# Fitting a Nanobody to a Bacterial Glutaredoxin

How does one small protein grip a surface that is oily in one place and charged in the next? Our target, a glutaredoxin from Micrococcaceae, poses that problem. A loop near its N-terminus offers hydrophobic side chains, while the neighboring helices and strands carry acids and bases that need polar partners if they are to give up their water.

Here is the target: MTIQSALFPAEDNMITVNGTHACVQCAAATRFLDKRDVPYEFIDLDENQAKLAALRADGFQQIPIIETPSERFTGFNPNRLEKAVAEIRAATATQGAVVADPTRALR

And here is our starting nanobody: QLQLVESGGGLVQAGGSMRLSCAASGSIDGYGMGWHRQAPGKQRELVAAIYFDRLKYDDSVKGRFTISRDNTKNTVYLQMNSLKVEDTAVYYCARAPSYNSMNLYWGQGTQVTVSS

Predicted starting complex, target first:
Amino acid sequence: MTIQSALFPAEDNMITVNGTHACVQCAAATRFLDKRDVPYEFIDLDENQAKLAALRADGFQQIPIIETPSERFTGFNPNRLEKAVAEIRAATATQGAVVADPTRALR
Amino acid sequence: QLQLVESGGGLVQAGGSMRLSCAASGSIDGYGMGWHRQAPGKQRELVAAIYFDRLKYDDSVKGRFTISRDNTKNTVYLQMNSLKVEDTAVYYCARAPSYNSMNLYWGQGTQVTVSS
Repeated sequence: MTIQSALFPAEDNMITVNGTHACVQCAAATRFLDKRDVPYEFIDLDENQAKLAALRADGFQQIPIIETPSERFTGFNPNRLEKAVAEIRAATATQGAVVADPTRALR
Repeated sequence: QLQLVESGGGLVQAGGSMRLSCAASGSIDGYGMGWHRQAPGKQRELVAAIYFDRLKYDDSVKGRFTISRDNTKNTVYLQMNSLKVEDTAVYYCARAPSYNSMNLYWGQGTQVTVSS
């Protein structure tokens, strides 16, 4: 039995891509997610020094840094991205509620 | 290993105020921070959370409780005003390693008891 207690429960259905606009692998990751039509946010680390510092403190040295409900990893990794997509789709299917716009919570 | 230590709890009369503190052994800047509570016989529930400019409050505490953080002291606070007997619980501090992670780091908790 697991206790599920995320801080922002409405946002459990998204992937975070941490990177920069000049980063080729970051663009590859966002294009991958765009093609699969799953919710994600992009955090520009050039405009988010606190997030960059936290990621470095946790041992991440290279971008993109991808954050999913189950894991965090670096680089453009199609296998891990497919796993993340599956996690998002599975969570969406089990919720089944009247749809709020999935991007509204981040704006 | 990250450690979170809550303090500031105790006994308070209904209608009163209390401020909880959570001191982290490492940086909280760039992380999500939150407070949860667990009343006797109930499940742990979110009270308030802060991640960058985003705030979340449980409906039962909106307008009465305020979460804040001091990143230079690695401390997060919960200011509790207009306390009610139903606010009686153990209050836990949590740090989220990412925005939507379910792998929260938990403190040991501090008891808040509101007497009528």

All the structures are model-generated and all the binding effects are predicted from them, so nothing here is measured. We number sequentially along each chain, without an antibody scheme. Each candidate makes one swap in the best nanobody so far, which we call the template.

## 1. G32A

We begin in CDR1, where G32A adds a methyl group to a glycine that just grazes target L7. The predicted binding outlook is likely negative. The candidate has no reliable pose, so we can only infer that this position needs glycine's small size or backbone freedom.

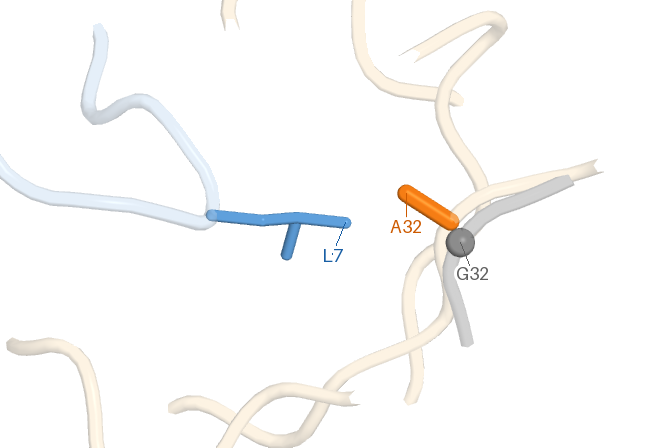
G32A beside target L7, with the old side chain in gray, the new one in orange and the target in blue. Only one of the repeated predictions is pictured each time, with dashes for its possible hydrogen bonds; a bond that most other predictions lack is treated as absent in the text.

## 2. Y51V

In CDR2, Y51V replaces a tyrosine that rests on target F8 and hydrogen-bonds to target K51. Predicted binding to the target is impaired. No convincing complex emerges. Valine has neither the ring nor the hydroxyl, so it probably gives up both interactions.

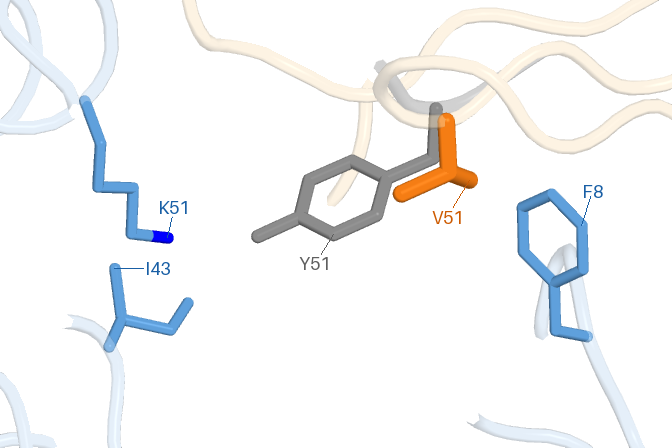
Y51V laid onto the template's pose, with target F8, I43 and K51.

## 3. R95Y

R95Y changes a CDR3 arginine that makes no consistent contact with the target. After this swap, we expect the binder to hold on more loosely than the template does. Its placement is uncertain, and the contacts do not explain the loss.

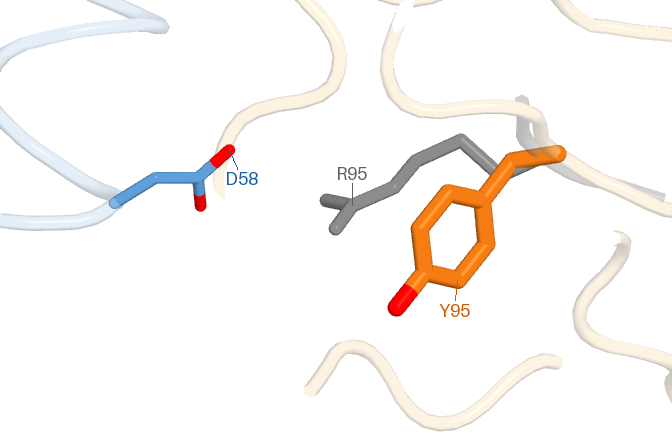
R95Y laid onto the template's pose, with target D58.

## 4. N100Y

Further along CDR3, N100Y puts an aromatic ring where asparagine hydrogen-bonds to the backbone of target M14. The swap compromises predicted affinity. We get no trustworthy pose, but tyrosine may be too bulky to sit so near the target's main chain.

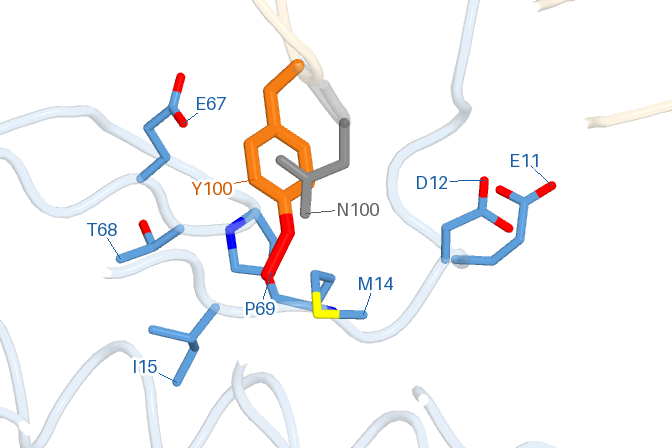
N100Y among target residues including D12, M14, E67 and P69.

## 5. S98K

Binder S98, also in CDR3, lies against target E67, and S98K offers that acid a positive charge. The computed outlook is likely negative. The model cannot place this candidate with confidence. Opposite charges help only when the geometry works, and lysine may be too long here.

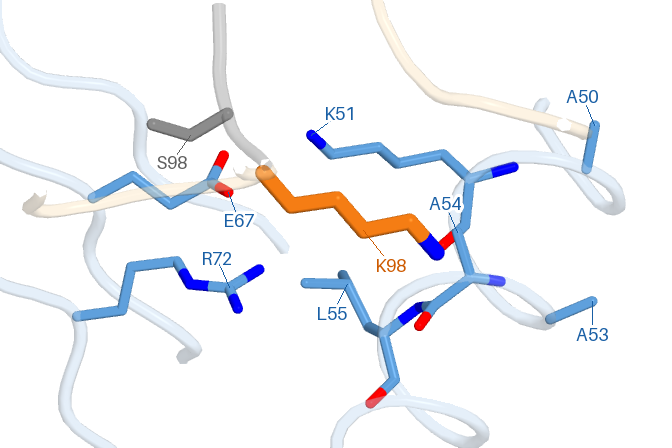
S98K laid onto the template's pose, with target residues including K51, A54, E67 and R72.

## 6. G32E

G32E puts an acid in place of the CDR1 glycine that brushes target L7. Modelled binding is impaired, and no dependable pose results. A charge is a poor neighbor for leucine, but since alanine also loses, the simpler inference is that this position resists having a side chain.

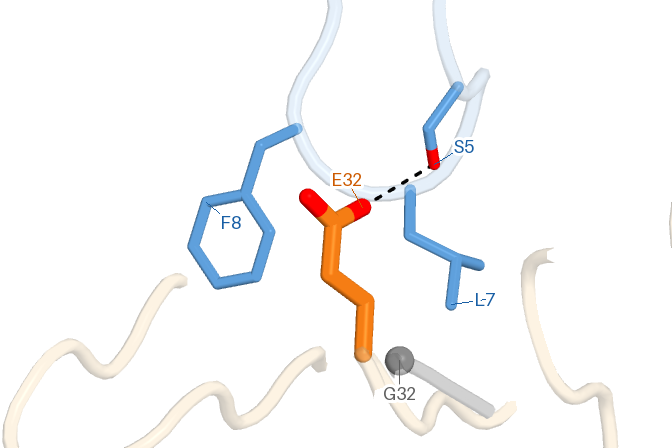
G32E near target S5, L7 and F8.

## 7. Y31A

Y31A trims a CDR1 tyrosine that lies on A54 and D58 of a target helix, hydrogen-bonding to D58 and to the backbone of A54. The binder is predicted to hold on more loosely than the template. Its pose is unresolved, but a methyl group presumably replaces neither the ring's broad surface nor those bonds.

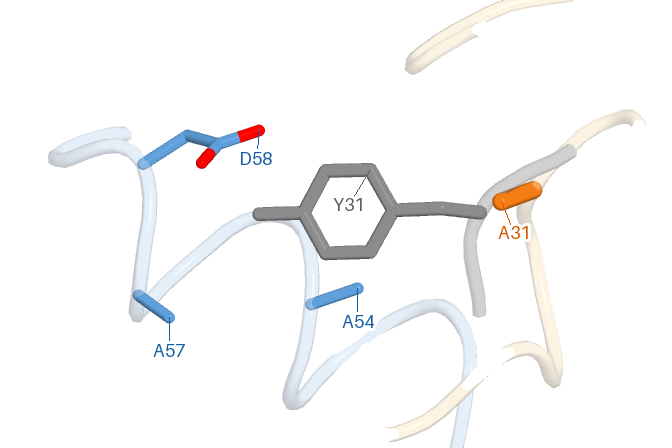
Y31A facing target A54, A57 and D58.

## 8. N100S

N100S shortens the CDR3 asparagine that bonds to the backbone of target M14, while keeping it polar. The swap greatly boosts predicted affinity, and this candidate becomes the template.

Serine keeps the hydrogen bond and also nestles against target N13. Elsewhere, the backbone of binder P97 gains a hydrogen bond to target K51, and binder M102 now meets target P69, with a bond between their backbones. A smaller residue plausibly lets the whole loop settle closer, which would also fit the result with tyrosine.

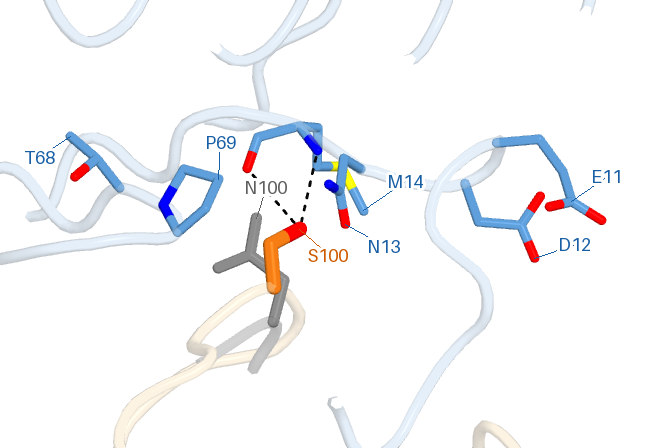
N100S among target residues including D12, N13, M14 and P69.

## 9. M33H

M33H exchanges a flexible CDR1 methionine, in only glancing contact with target L7, for a polar ring. The predicted outlook is strongly negative.

Histidine touches L7 just as lightly. Binder S100 picks up contact with target P69, but the bond from binder P97 to target K51 disappears. The damage may therefore be indirect, with methionine helping to support CDR3.

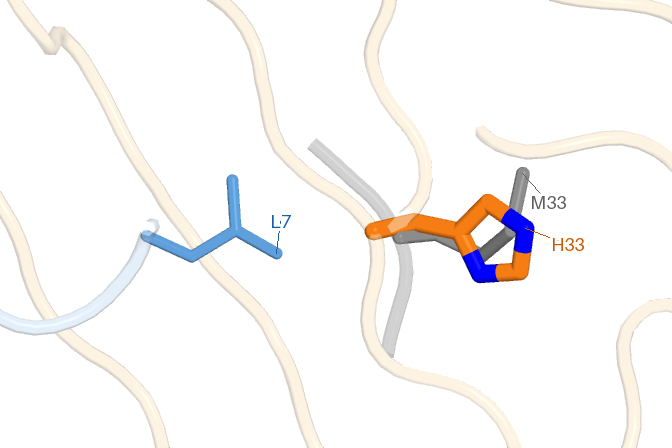
M33H beside target L7.

## 10. L104G

L104G removes the CDR3 side chain that covers target A6 and L7. Computed binding is impaired.

Glycine makes no lasting contact. In the framework, binder L46 gains contact with target P9, and binder W106 with target S5. However, binder Y99 leaves target D12, and binder S100 loses both target N13 and its bond to M14. Leucine seems to steady the loop as well as bury hydrophobic surface.

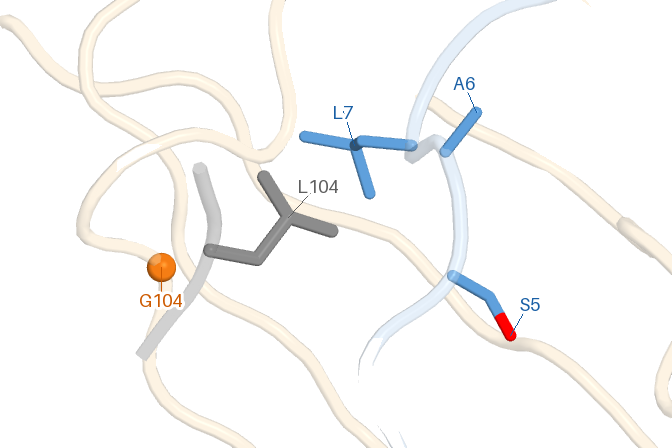
L104G opposite target S5, A6 and L7.

## 11. L104W

L104W takes that same leucine on target A6 and L7 in the other direction, to the largest side chain. We expect this binder to hold on far more loosely than the template. No reliable pose is found, perhaps because the rigid indole cannot fit the space that leucine fills.

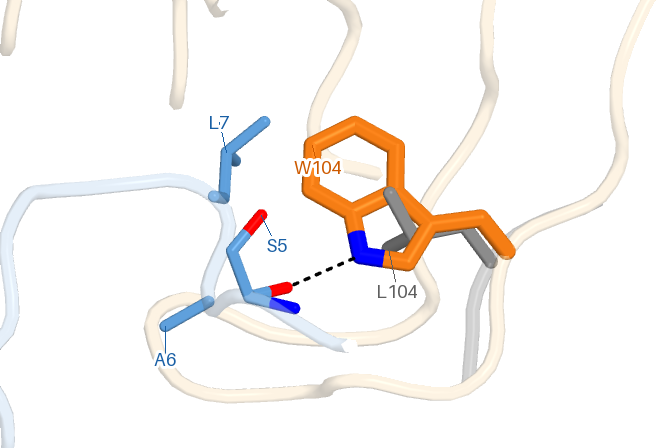
L104W opposite target S5, A6 and L7.

## 12. R54N

In the current template, R54 of CDR2 forms a salt bridge with E41 on a target strand. R54N makes it shorter and neutral. The swap severely compromises predicted affinity. We have no secure pose to inspect, but losing both charge and reach is the likely cause.

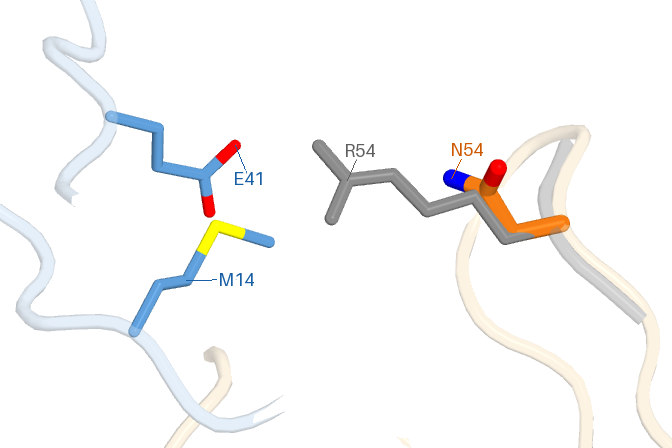
R54N laid onto the template's pose, with target M14 and E41.

## 13. F52W

F52W enlarges a CDR2 ring that leans on target N48 and K51. The modelled outlook is likely negative.

Tryptophan keeps both neighbors and reaches target I43, while binder L104 and W106 gain contact with target S5. These contacts do not explain the decline, and they remind us that touching more surface need not mean fitting it better.

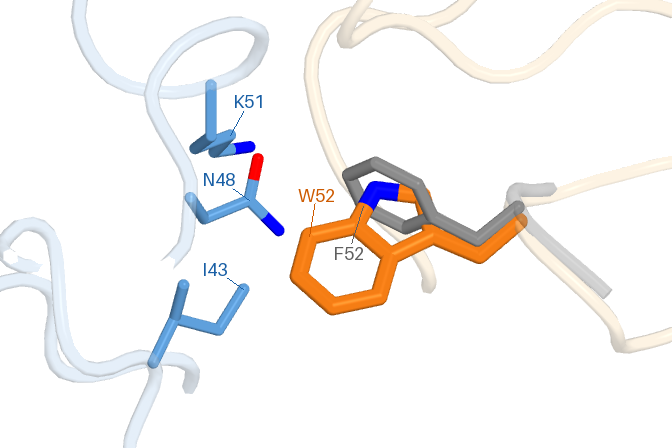
F52W with target I43, N48 and K51.

## 14. K56L

Binder K56, in CDR2, lies along target F8 and P9, and K56L gives those nonpolar residues a hydrophobic partner. Predicted binding is badly impaired, and the complex cannot be modelled confidently. Lysine's long, flexible hydrocarbon stem may follow this surface while its charge stays in water, something branched leucine cannot imitate.

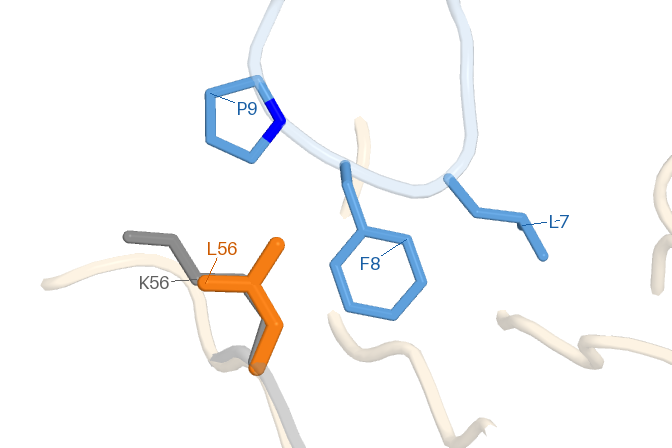
K56L laid onto the template's pose, with target L7, F8 and P9.

## 15. P97G

P97G replaces the CDR3 proline that sits against target R72 and bonds through its backbone to target K51. The predicted grip is far looser than the template's, with no settled pose. Glycine has the same backbone carbonyl, so what it probably lacks is the ring's contact and its restraint on the loop.

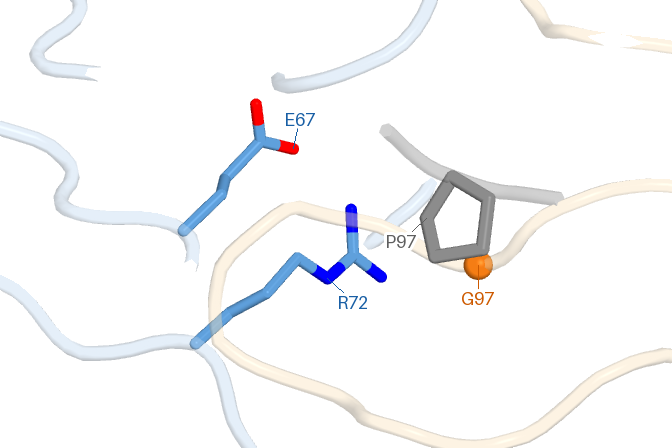
P97G laid onto the template's pose, with target E67 and R72.

## 16. L104F

L104F puts a flat aromatic ring in place of the CDR3 leucine on target A6 and L7. The swap sharply compromises computed affinity and leaves the pose uncertain. Taken with glycine and tryptophan, it suggests that this position needs leucine's size and shape, with excess bulk costing more than a gap.

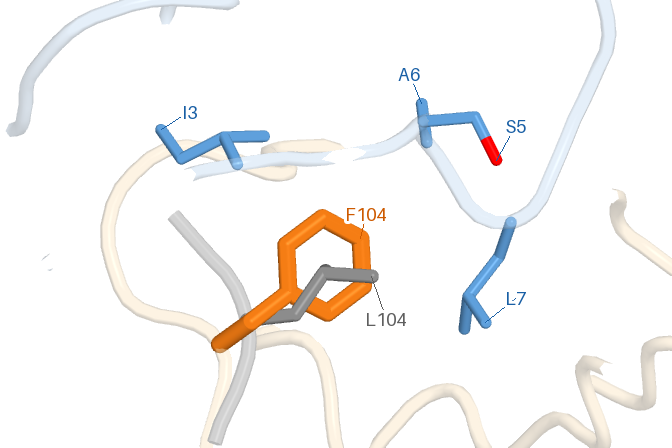
L104F laid onto the template's pose, with target I3, S5, A6 and L7.

## 17. S98Q

S98Q lengthens the CDR3 serine beside target E67 without adding charge. The predicted outlook is strongly negative, and no credible pose emerges. Since both lysine and glutamine lose to serine, length looks a likelier problem than charge.

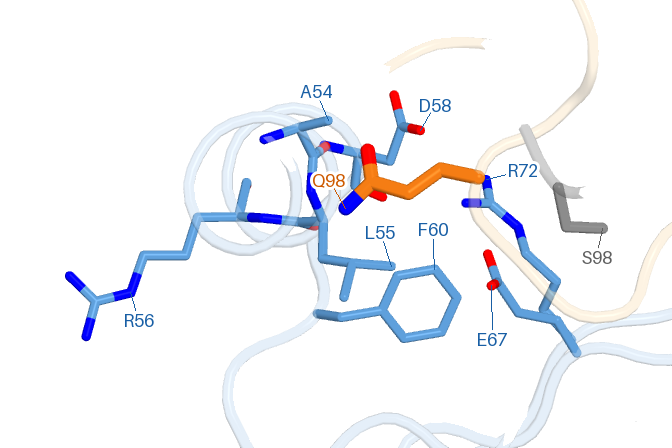
S98Q laid onto the template's pose, with target residues including L55, F60, E67 and R72.

## 18. M102R

M102R introduces a positive charge where a CDR3 methionine touches target A6 and P69 and shares a backbone hydrogen bond with P69. After this swap, the binder is predicted to hold on more tightly than the template, so we keep it.

Arginine gives up A6, preserves both interactions with P69 and forms a salt bridge with E87 on a target helix. Binder L104 and W106 also gain contact with target S5. The new charge pair is the likely benefit, with arginine's stem standing in for methionine against the proline.

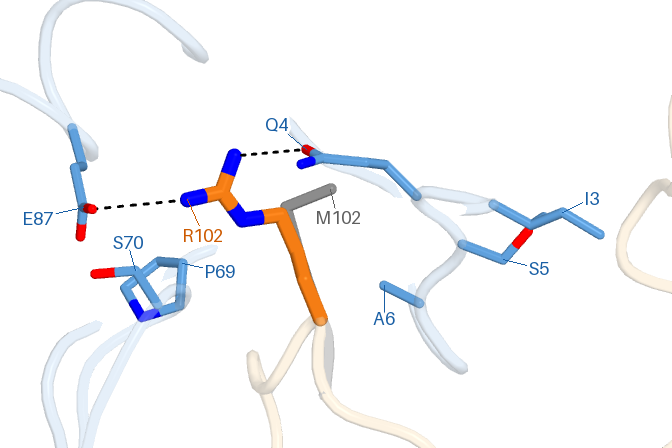
M102R among target residues including A6, P69, S70 and E87.

## What this target asks of a binder

The best design in the series carries N100S/M102R: QLQLVESGGGLVQAGGSMRLSCAASGSIDGYGMGWHRQAPGKQRELVAAIYFDRLKYDDSVKGRFTISRDNTKNTVYLQMNSLKVEDTAVYYCARAPSYSSRNLYWGQGTQVTVSS

It is predicted to bind far better than the starting nanobody, though confidence in its modelled interface is only moderate.

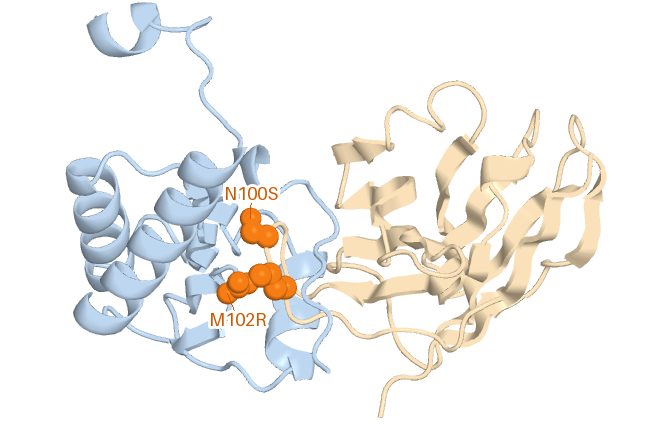
The whole final complex, with the target in pale blue, the binder in pale orange and the N100S/M102R side chains as orange spheres.

The predictions favor a close, largely nonpolar fit around target L7 and F8, supplied by binder H36, L46, A49, Y51, K56, A96, Y99 and L104. Among the residues tried there, they prefer leucine at 104, lysine at 56 and tyrosine at 51. Like binder Y31 on the target helix, that tyrosine offers both a ring and hydrogen bonding.

In CDR3, they favor proline at 97 and small polar serines at 98 and 100, in a loop that hydrogen-bonds to the target's backbone. Long positive side chains are favored at binder positions 54 and 102, where arginines reach target E41 and E87.

Finally, the predictions argue for keeping binder G32, M33, F52 and R95, although the contacts say little about why. They disfavor longer side chains at 98, aromatic rings at 100 or 104, and stripping down the residues at 31, 51, 54, 97 or 104.